# Fv binder variants against a GH36 C-terminal domain-containing protein (Lactiplantibacillus)

The target is a GH36 C-terminal domain-containing protein from Lactiplantibacillus; the sequence used may be one domain of it. The binder is an antibody Fv with a heavy chain (HC) and a light chain (LC), each numbered sequentially from its first residue.

Target sequence: MIKYQQLKSTFIKAHFYRLPTTRHVVAWLLVTADKKQAICCYLNGLNSAVKTQHPLPLHYLDAELTYSDSSGNSYTGHQLNTMGIPLKPTNADFTSQLIYLRQS

Starting binder: VH: EVQLVQSGAEVKKPGESLKISCKASGYTSDDLFIGWVRQMPGKGLEWMGIIFRPIDLPRYSPSFQGQVTISADKSISTAYLQWSSLKASDTAMYYCARLDLLSGSLAYWGQGTLVTVSS VL: DIQMTQSPSSLSASVGDRVTITCQASQDTNDYLNWYQQKPGKAPKLLIYDDDDLATGVPSRFSGSGSGTDFTLTISSLQPEDIATYYCQQSDGGNGITFGQGTKVEIK

In silico complex, binder last:
């Protein structure tokens, strides 16, 4: 389990980016200065399971690194920046979700 | 219903410290970002900065970097704005506001905290 | 950082008049523009979001339009309770938020 409150020192100099999204998905990306770690946070609107079928491009990662999420999935930075990260559907309205990515 | 309740008005002298608070209540599970806005007497709204509450990480408008401290205590759903040494020019109304993640707008505002700094 | 310029800085109009306030961004960040109303002695409140969507409880005499860098708030028939200062707002394409300088609306 990731305790996000313990990541403050890692992200103290991180860049905050508002990601290009639709009206039904709002997303932010926090990227460390060396781009080795990131937090994506996003919110789906009401009945958003259909809206989360499209991956969310992250744009600001290092295209040449490989990243892992907390579930063990691996992605290249190029894939995450261009094709995007899969968003999990939820029927919980206005609930934010966090995805922690680290260089693997 | 989302409510942002700010701490009460303050009358201070130059050089004193101050920490004012903004407590979120109601449907607050999604208050990832709380921002602070200054309004000097008779002036417009000035963006001061924002706190990313899950990791207590602030970011400041360039005009306010180094002038104030923005922080949060997630366990009590509270954000803070703090001065180590007040100046008379800090006299103003201070609002907190919650970023609505769907609209990207400041949909919920606190009632304001009037800070008066005079000798 | 973007700059938001509102016009006019203030205006006086009669009850029933059509009022138009403009907001110009220094660059197109491809972000939505929001409008806030601040009545004297009160906290600001969201009036219009996403360029043209009315916030809950806002009368239909308010409307927003525009795109890119040029945006307009219109009050189709000014009422006494519309005495306020109006602010536009956009994100700055990064970590911050930018407000326009405000437009004060008064009744003649």
């Amino acid at each position: 389990m990731i305790k996000y409150q313990q990541l403050k020192s890692t992200f103290i100099k991180a860049h905050f980016y508002r990601l290009p999204t639709t009206r039904h998905v709002v997303a932010w990306l926090l990227v460390t200065a060396d781009k080795k770690q990131a937090i994506c946070c996003y919110l789906n609107g009401l009945n958003s399971a259909v809206k989360t079928q499209h991956p969310l491009p992250l744009h600001y990662l290092d295209a040449e690194l490989t990243y892992s999420d907390s579930s063990g999935n691996s992605y290249t930075g190029h894939q995450l920046n261009t094709m995007g990260i899969p968003l999990k559907p939820t029927n919980a309205d206005f609930t934010s979700q966090l995805i922690y990515l680290r260089q693997s | 219903e989302v409510q942002l309740v700010q701490s009460g008005a303050e009358v201070k002298k130059p050089g004193e410290s101050l920490k004012i608070s903004c407590k979120a209540s109601g449907y607050t599970s999604d208050d990832l970002f709380i921002g602070w806005v200054r309004q000097m007497p008779g002036k417009g709204l000035e963006w001061m900065g924002i706190i990313f509450r899950p990791i207590d990480l602030p970011r400041y408008s360039p005009s306010f970097q180094g002038q104030v401290t923005i922080s949060a205590d997630k366990s009590i759903s509270t954000a803070y704005l703090q001065w180590s040494s007040l100046k008379a020019s800090d006299t103003a109304m201070y609002y907190c506001a919650r970023l609505d993640l769907l609209s990207g707008s400041l949909a919920y505002w606190g009632q304001g905290t009037l800070v008066t700094v005079s000798s | 950082d973007i700059q938001m310029t509102q016009s006019p800085s203030s205006l006086s109009a009669s009850v029933g008049d059509r009022v138009t306030i403009t907001c110009q961004a220094s660059q197109d960040t491809n972000d939505y523009l929001n409008w806030y109303q601040q009545k004297p002695g009160k906290a600001p409140k969201l009036l219009i979001y996403d360029d043209d969507d009315l916030a809950t409880g806002v009368p239909s005499r308010f409307s927003g339009s525009g795109s890119g860098t040029d945006f307009t708030l219109t009050i189709s028939s000014l009422q006494p309770e519309d005495i306020a200062t109006y602010y536009c707002q956009q994100s700055d394409g990064g970590n911050g938020i930018t407000f326009g300088q405000g437009t004060k609306v008064e009744i003649k």

All structures and binding effects described here were computed, and none has been measured in a laboratory.

1. The first variant combined three edits, HC D30→E/HC I55→T/LC N95→Y, in CDR-H1, CDR-H2 and CDR-L3. It should bind the target less tightly than the parent, which here was the starting binder. In the parent, HC D30 lay against target T95, HC I55 sat among target Y4, F11 and I39, and LC N95 touched target F16. The model gave no reliable placement for the variant, so its new contacts can't be read. Threonine is smaller and more polar than isoleucine, which may suit that greasy patch poorly, but the three effects can't be separated. The parent was kept.

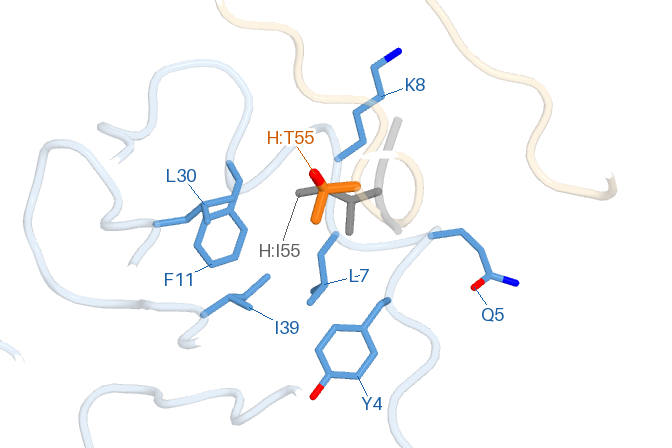
Close-up of HC I55→T laid onto the parent's pose, with the old side chain in gray, the new one in orange and target residues including Y4, F11 and I39 in blue. In every panel, a dashed line is a polar contact in that particular model; only those that persist from model to model count as bonds in the text.

2. The next variant carried one edit in CDR-L3, LC N95→V. We'd expect its binding to be much stronger than the parent's. Both side chains rested on target F16, but valine offers a hydrophobic surface where asparagine offered a polar one, which probably suits the aromatic ring better. The neighboring LC G93 also gained a backbone-to-backbone H-bond with target R18, while HC D56 lost its packing on target K8. LC V95 was carried forward into the new parent.

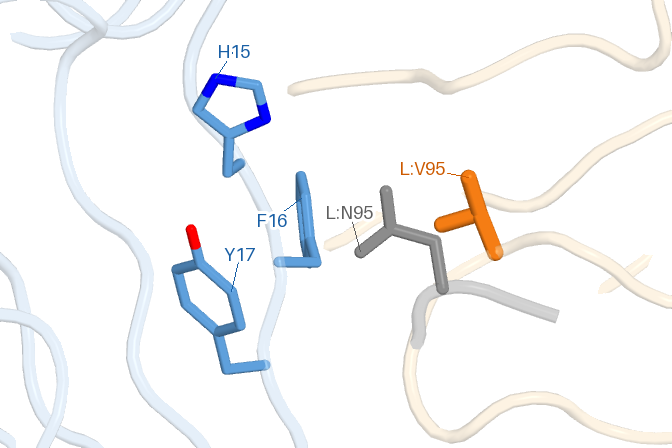
Close-up of LC N95→V, with target H15, F16 and Y17.

3. HC L99→H changed a CDR-H3 residue that packed on target W28. The predicted effect of this edit on binding was detrimental. H99 made no lasting contact with the target in the model, and the LC G93 backbone H-bond with target R18 disappeared too. Histidine is more polar than leucine, so a weaker hold on the tryptophan is a plausible reason. L99 stayed in the parent.

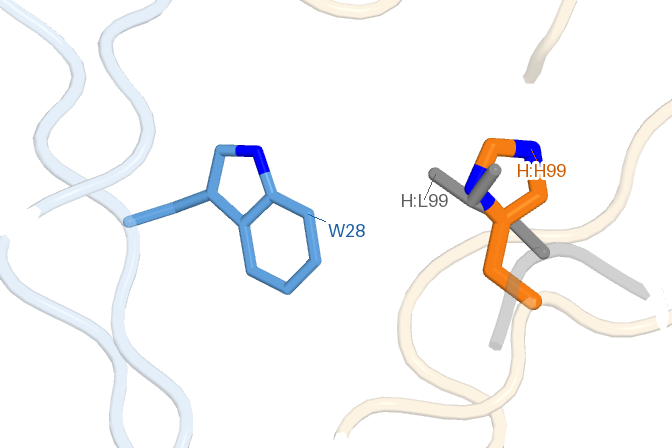
Close-up of HC L99→H, with target W28.

4. The same histidine was then tried with two other edits, as HC L99→H/HC L101→P/LC Y32→F. For the binder in complex with the target, this variant was predicted to be a strongly affinity-enhancing change. H99 now packed on target W28 and L43. HC L101 had packed on target V26, W28 and L43; P101 instead lay against target F94 and made a backbone-to-backbone H-bond with target G45. LC position 32, in CDR-L1, made only slight contact before and after. HC D30 gained a backbone H-bond to target S96, and HC S103 lost one to target R18. Since L99→H alone was unfavorable, the gain seems to depend on its companions, though their shares are unknown. All three edits were carried forward.

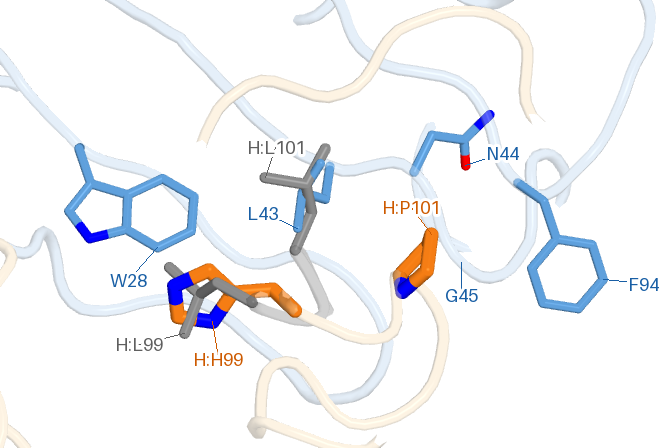
Close-up of HC L99→H and HC L101→P, with the old binder laid onto the new pose and target W28, L43, G45 and F94 shown.

5. HC L57→Q replaced a CDR-H2 leucine that packed on target F11, I12 and F16. The edit was predicted to leave the binder's hold on the target much looser than the parent's. Q57 kept F11 and formed a side-chain H-bond to the backbone of target K8, but it lost I12 and F16. The backbone H-bonds from HC D56 to K8 and from HC D30 to target S96 were lost as well. The likely reason is that a polar side chain fills a hydrophobic site poorly, and one new H-bond did not make up for it. L57 was kept.

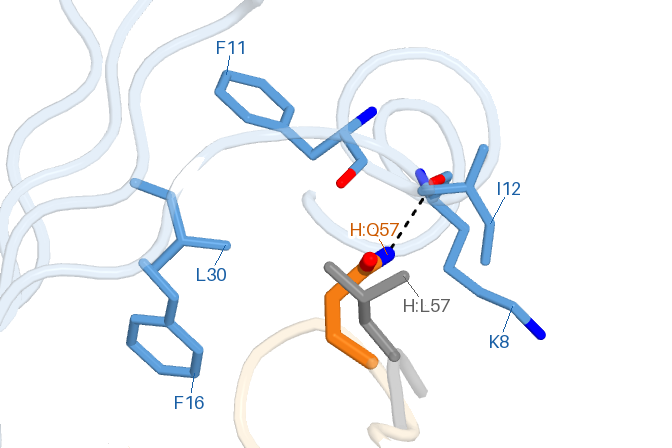
Close-up of HC L57→Q, with target K8, F11, I12, F16 and L30.

6. LC V95→G returned to the CDR-L3 position edited earlier. This variant should bind the target far less tightly than the parent. V95 packed on target F16 and W28, whereas G95 only grazed them. Glycine has no side chain to fill the space, which probably accounts for much of the loss. Contacts elsewhere thinned as well: HC I55 lost target I39, and HC H99 lost target L43. V95 remained in the parent.

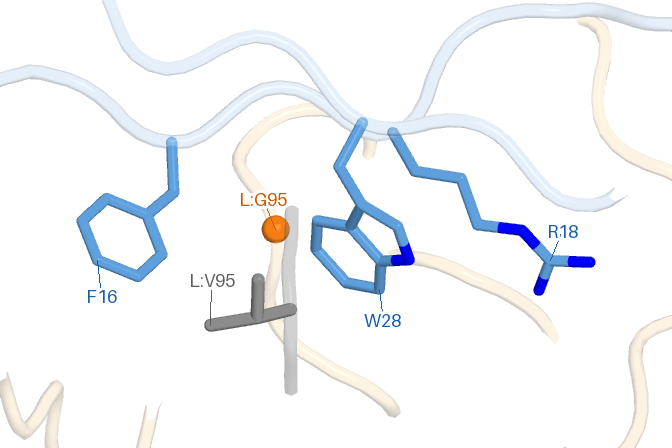
Close-up of LC V95→G, with target F16, R18 and W28.

7. HC P54→S changed a CDR-H2 proline that packed on target L98. For this variant, we'd expect binding to be much weaker than the parent's. The model did not settle on a trustworthy pose, so no contact can be assigned to S54. Serine is smaller and more polar than proline and may match a leucine less well, but that inference rests on chemistry alone. P54 was kept.

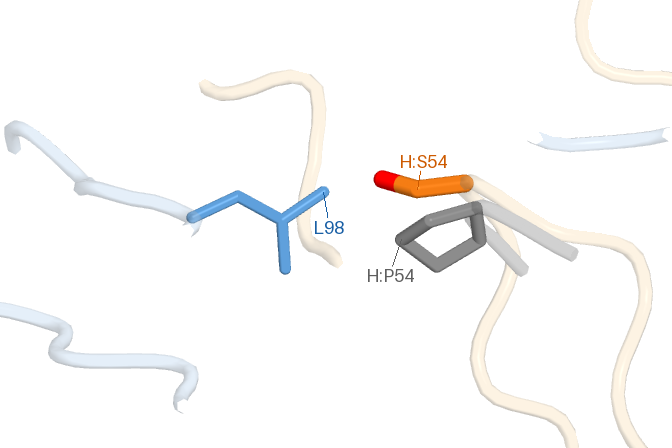
Close-up of HC P54→S, with target L98.

8. HC F33→W/LC D50→Y/LC G94→L placed larger side chains in CDR-H1, CDR-L2 and CDR-L3. Their combined effect on binding was predicted to be strongly detrimental. The direct contacts don't explain this: W33 kept target F16 and W28, Y50 packed on target R23, and L94 packed on target F16, Y17 and R18, where G94 had barely reached. The losses lay elsewhere, in the HC D30 backbone H-bond to target S96 and in HC L32's packing on target W28 and C41. Crowding is possible, but no single edit can be blamed. None was adopted.

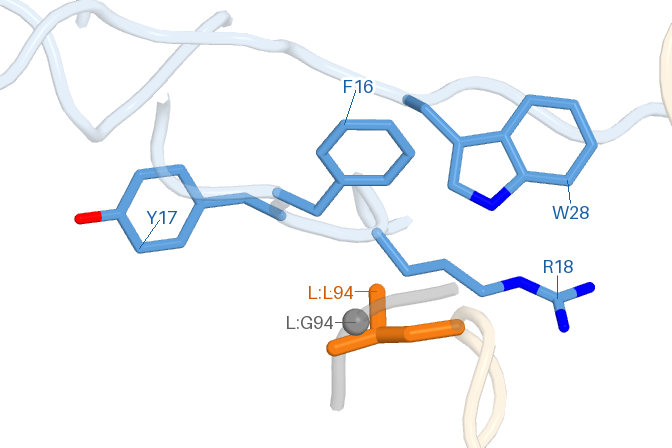
Close-up of LC G94→L, with target F16, Y17, R18 and W28.

9. HC D100→V altered a CDR-H3 residue that only brushed target L43. For the binder in complex with the target, this was predicted to be an affinity-neutral change. V100 packed on target V26 and W28, as a hydrophobic side chain might. Against that, HC D30 lost its backbone H-bond to target S96, and HC L32 lost target W28 and C41. These gains and losses may roughly cancel. The edit was not carried forward, so D100 stayed.

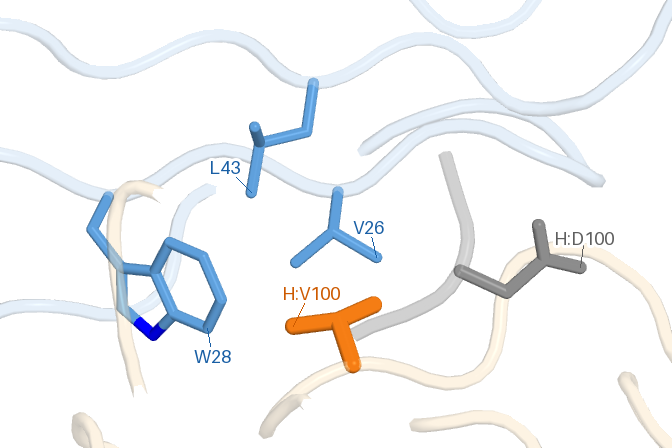
Close-up of HC D100→V, with the old binder laid onto the new pose and target V26, W28 and L43 shown.

10. HC L102→E put an acid in CDR-H3 in place of a leucine that packed on target H24, L46 and F94. The edit was predicted to leave the binder's hold on the target tighter than the parent's. E102 formed an H-bond to H24 and still packed against it, while its contacts with L46 and F94 went. The backbone H-bond between HC P101 and target G45 was also lost. A polar, acidic partner for the histidine is the likely benefit. E102 was carried forward into the new parent.

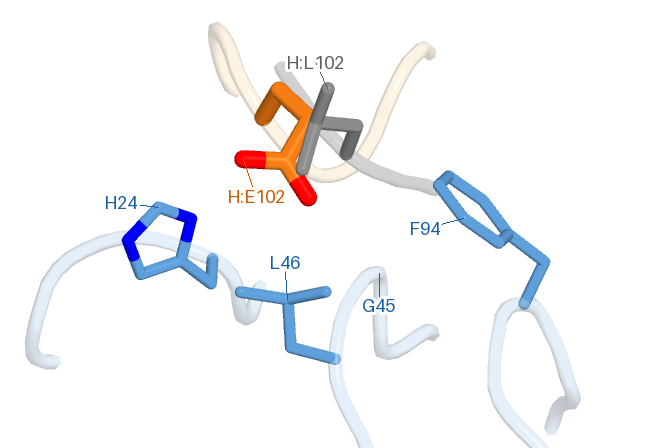
Close-up of HC L102→E, with target H24, G45, L46 and F94.

11. LC G94→F placed an aromatic ring in CDR-L3 where glycine made only slight contact. This variant should bind the target less tightly than the parent. F94 packed on target F16 and W28, so the local contacts alone would not suggest a loss. HC D30 did lose its packing on target T95. The added bulk may disturb the fit, but the model doesn't show how. G94 was retained.

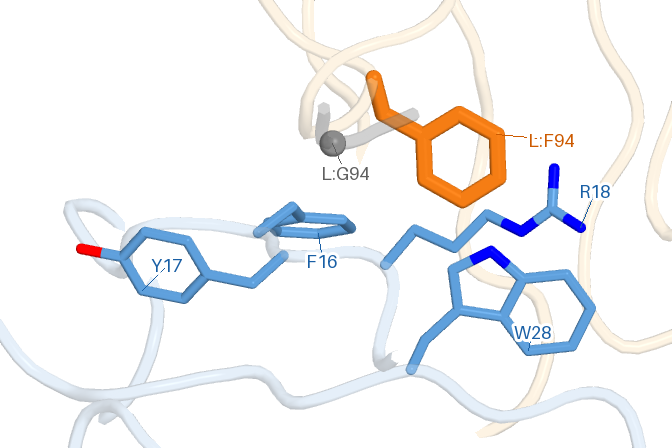
Close-up of LC G94→F, with target F16, Y17, R18 and W28.

12. HC E102→K reversed the charge at the CDR-H3 position facing target H24. We'd expect binding to be much weaker than the parent's. The H-bond to H24 and the packing on it both vanished, and K102 rested on target G45 instead. A basic side chain is probably a poor partner for histidine, which can itself carry positive charge. E102 was kept.

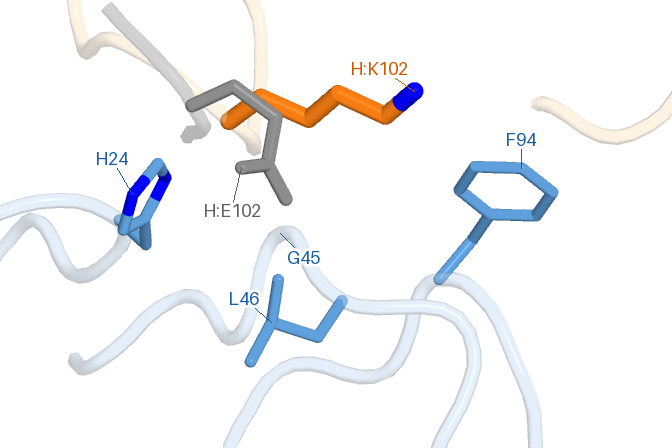
Close-up of HC E102→K, with target H24, G45, L46 and F94.

13. HC L57→F kept the CDR-H2 site hydrophobic but made the side chain larger and aromatic. The predicted effect on binding was strongly detrimental. F57 still packed on target F11 and I12 and added A14 and L30, but it lost F16. HC D30's backbone H-bond to target S96 also went, despite a new salt bridge between LC D31 and target R18. The site may have too little room for the ring. L57 stayed in place.

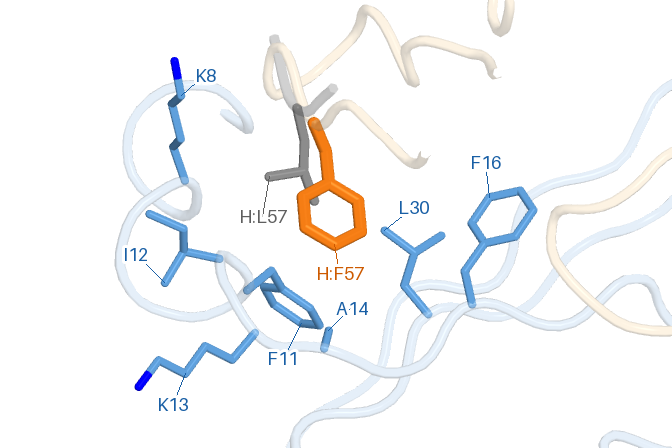
Close-up of HC L57→F, with target F11, I12, A14, F16 and L30.

14. LC V95→D put a negative charge at the CDR-L3 position that packed on target F16. For the binder in complex with the target, this was predicted to be an affinity-reducing change. D95 hardly touched F16, and HC D30 lost its backbone H-bond to target S96, although HC S103 gained one to target R18. A charged group is likely a poor match for the phenylalanine. V95 was retained.

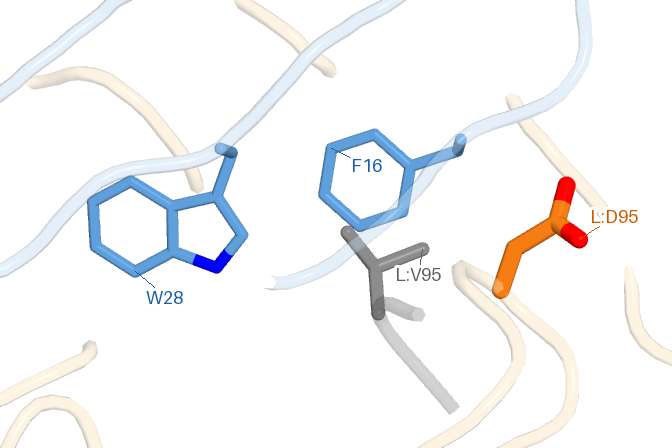
Close-up of LC V95→D, with target F16 and W28.

15. HC P101→L/LC Y49→Q/LC G94→F joined edits in CDR-H3, the light-chain framework and CDR-L3. Together they were predicted to leave the binder's hold on the target much looser than the parent's. P101 had packed on target L43, N44, G45 and F94; L101 moved to target W28, with a backbone H-bond to it. LC Y49's H-bond to target R23 was lost with Q49, and F94 packed on W28. The whole binding pose shifted, so the cause can't be pinned on one edit. All three were dropped.

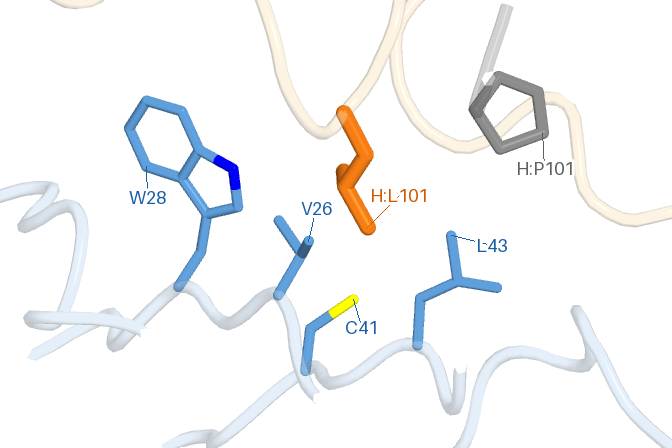
Close-up of HC P101→L, with the old binder laid onto the new pose and target V26, W28, C41 and L43 shown.

16. HC I55→E placed an acid in the CDR-H2 site formed by target Y4, L7, K8 and F11. This variant should bind the target far less tightly than the parent. E55 left all four residues for target L98, and the pose shifted. Although K8 is basic, no salt bridge to it appeared. The likely problem is a charged side chain in a mostly hydrophobic pocket. I55 was kept.

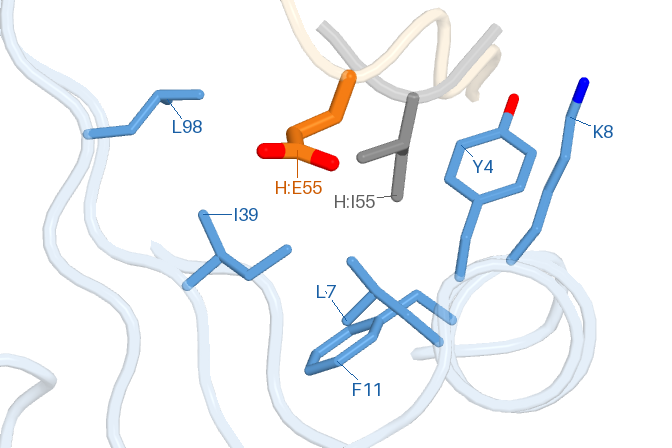
Close-up of HC I55→E, with target Y4, L7, K8, F11 and L98.

17. HC L32→F/HC L57→V/HC R59→F changed one CDR-H1 and two CDR-H2 residues. We'd expect binding to be weaker than the parent's. F32 kept its predecessor's contacts with target W28, C41, Y42 and S96 and added L43 and L98. V57 lost target F16, while F59 gave up R59's side-chain H-bonds to the backbone of target I12 and A14. Phenylalanine cannot replace those H-bonds, which may contribute, but the edits were not tested apart. None was carried forward.

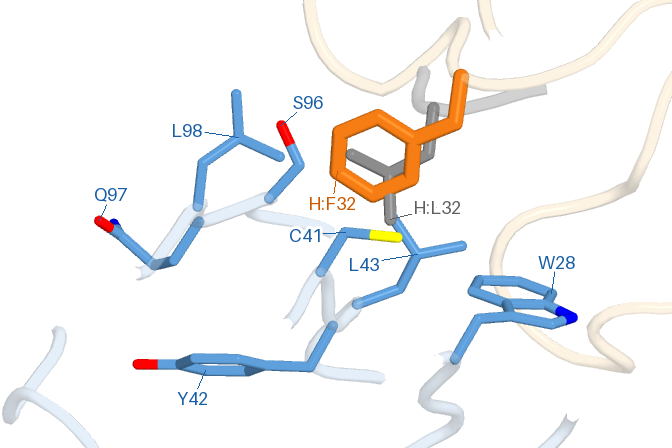
Close-up of HC L32→F, with target W28, C41, Y42, L43, S96 and L98.

18. HC H99→P/HC E102→S/LC D53→E edited two CDR-H3 residues and one in CDR-L2. The combined effect on binding was predicted to be detrimental. P99 lost the packing on target W28, and S102 lost the H-bond to target H24, keeping only faint contact. LC E53 preserved the salt bridge that D53 made with target R23. The shorter, uncharged serine probably serves H24 less well than glutamate, though the loss can't be divided among the edits. The parent was kept.

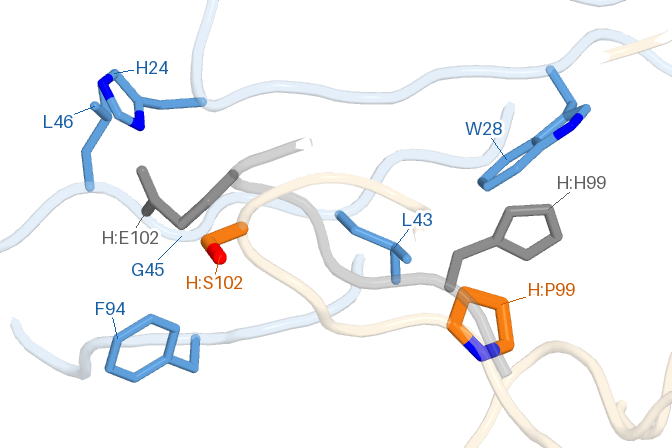
Close-up of HC H99→P and HC E102→S, with target H24, W28, L43 and G45.

The overall best was therefore the variant from paragraph 10. It carries HC L99→H, HC L101→P, HC L102→E, LC Y32→F and LC N95→V, and is predicted to bind far more strongly than the starting binder.

Final binder: VH: EVQLVQSGAEVKKPGESLKISCKASGYTSDDLFIGWVRQMPGKGLEWMGIIFRPIDLPRYSPSFQGQVTISADKSISTAYLQWSSLKASDTAMYYCARHDPESGSLAYWGQGTLVTVSS VL: DIQMTQSPSSLSASVGDRVTITCQASQDTNDFLNWYQQKPGKAPKLLIYDDDDLATGVPSRFSGSGSGTDFTLTISSLQPEDIATYYCQQSDGGVGITFGQGTKVEIK

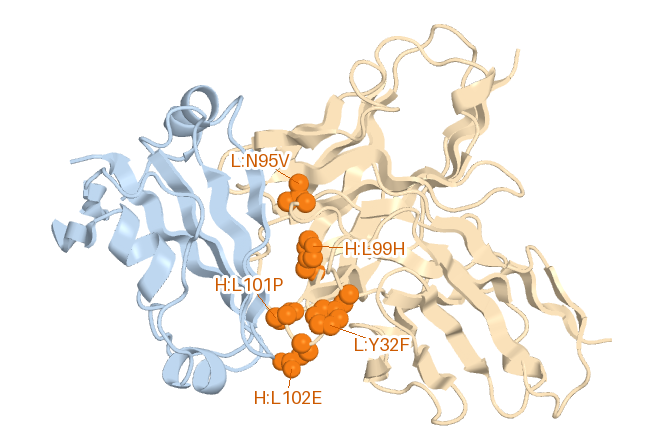
The whole final complex, with the target in pale blue, the binder in pale orange and the side chains that differ from the start as orange spheres.

## What this target wants from a binder

The predictions favor a hydrophobic core with a few well-placed polar contacts around it. In CDR-H2, HC L57 suits the site lined by target F11, I12 and F16: glutamine and phenylalanine were both strongly unfavorable there, and valine appeared only in a losing combination. HC I55 should stay hydrophobic against target Y4, L7 and F11, since glutamate was costly; threonine is doubtful, having been tried only alongside other edits. HC P54, beside target L98, should not become serine.

In CDR-L3, LC position 95 wants a modest hydrophobic side chain against target F16. Valine was preferred to asparagine, glycine and aspartate, while tyrosine was tried only in a losing group. At neighboring LC G94, more contact did not mean better binding: phenylalanine alone was unfavorable, and both combinations with a bulky residue there also lost.

In CDR-H3, HC position 102 favors an acid facing target H24. Leucine was weaker and lysine much weaker, with serine less certain because it came with other edits. HC H99 and P101 are best treated as a set with LC F32, because histidine at 99 was unfavorable on its own. HC D100 looks tolerant of valine.

The H-bonds from HC R59 to the backbone of target I12 and A14, and the contacts of LC Y49 and D53 with target R23, also seem worth keeping. That advice is more tentative, as those positions were changed only in combinations. The main things to avoid are polar or charged groups in the hydrophobic sites, a basic residue facing H24, and bulk added only to gain contacts.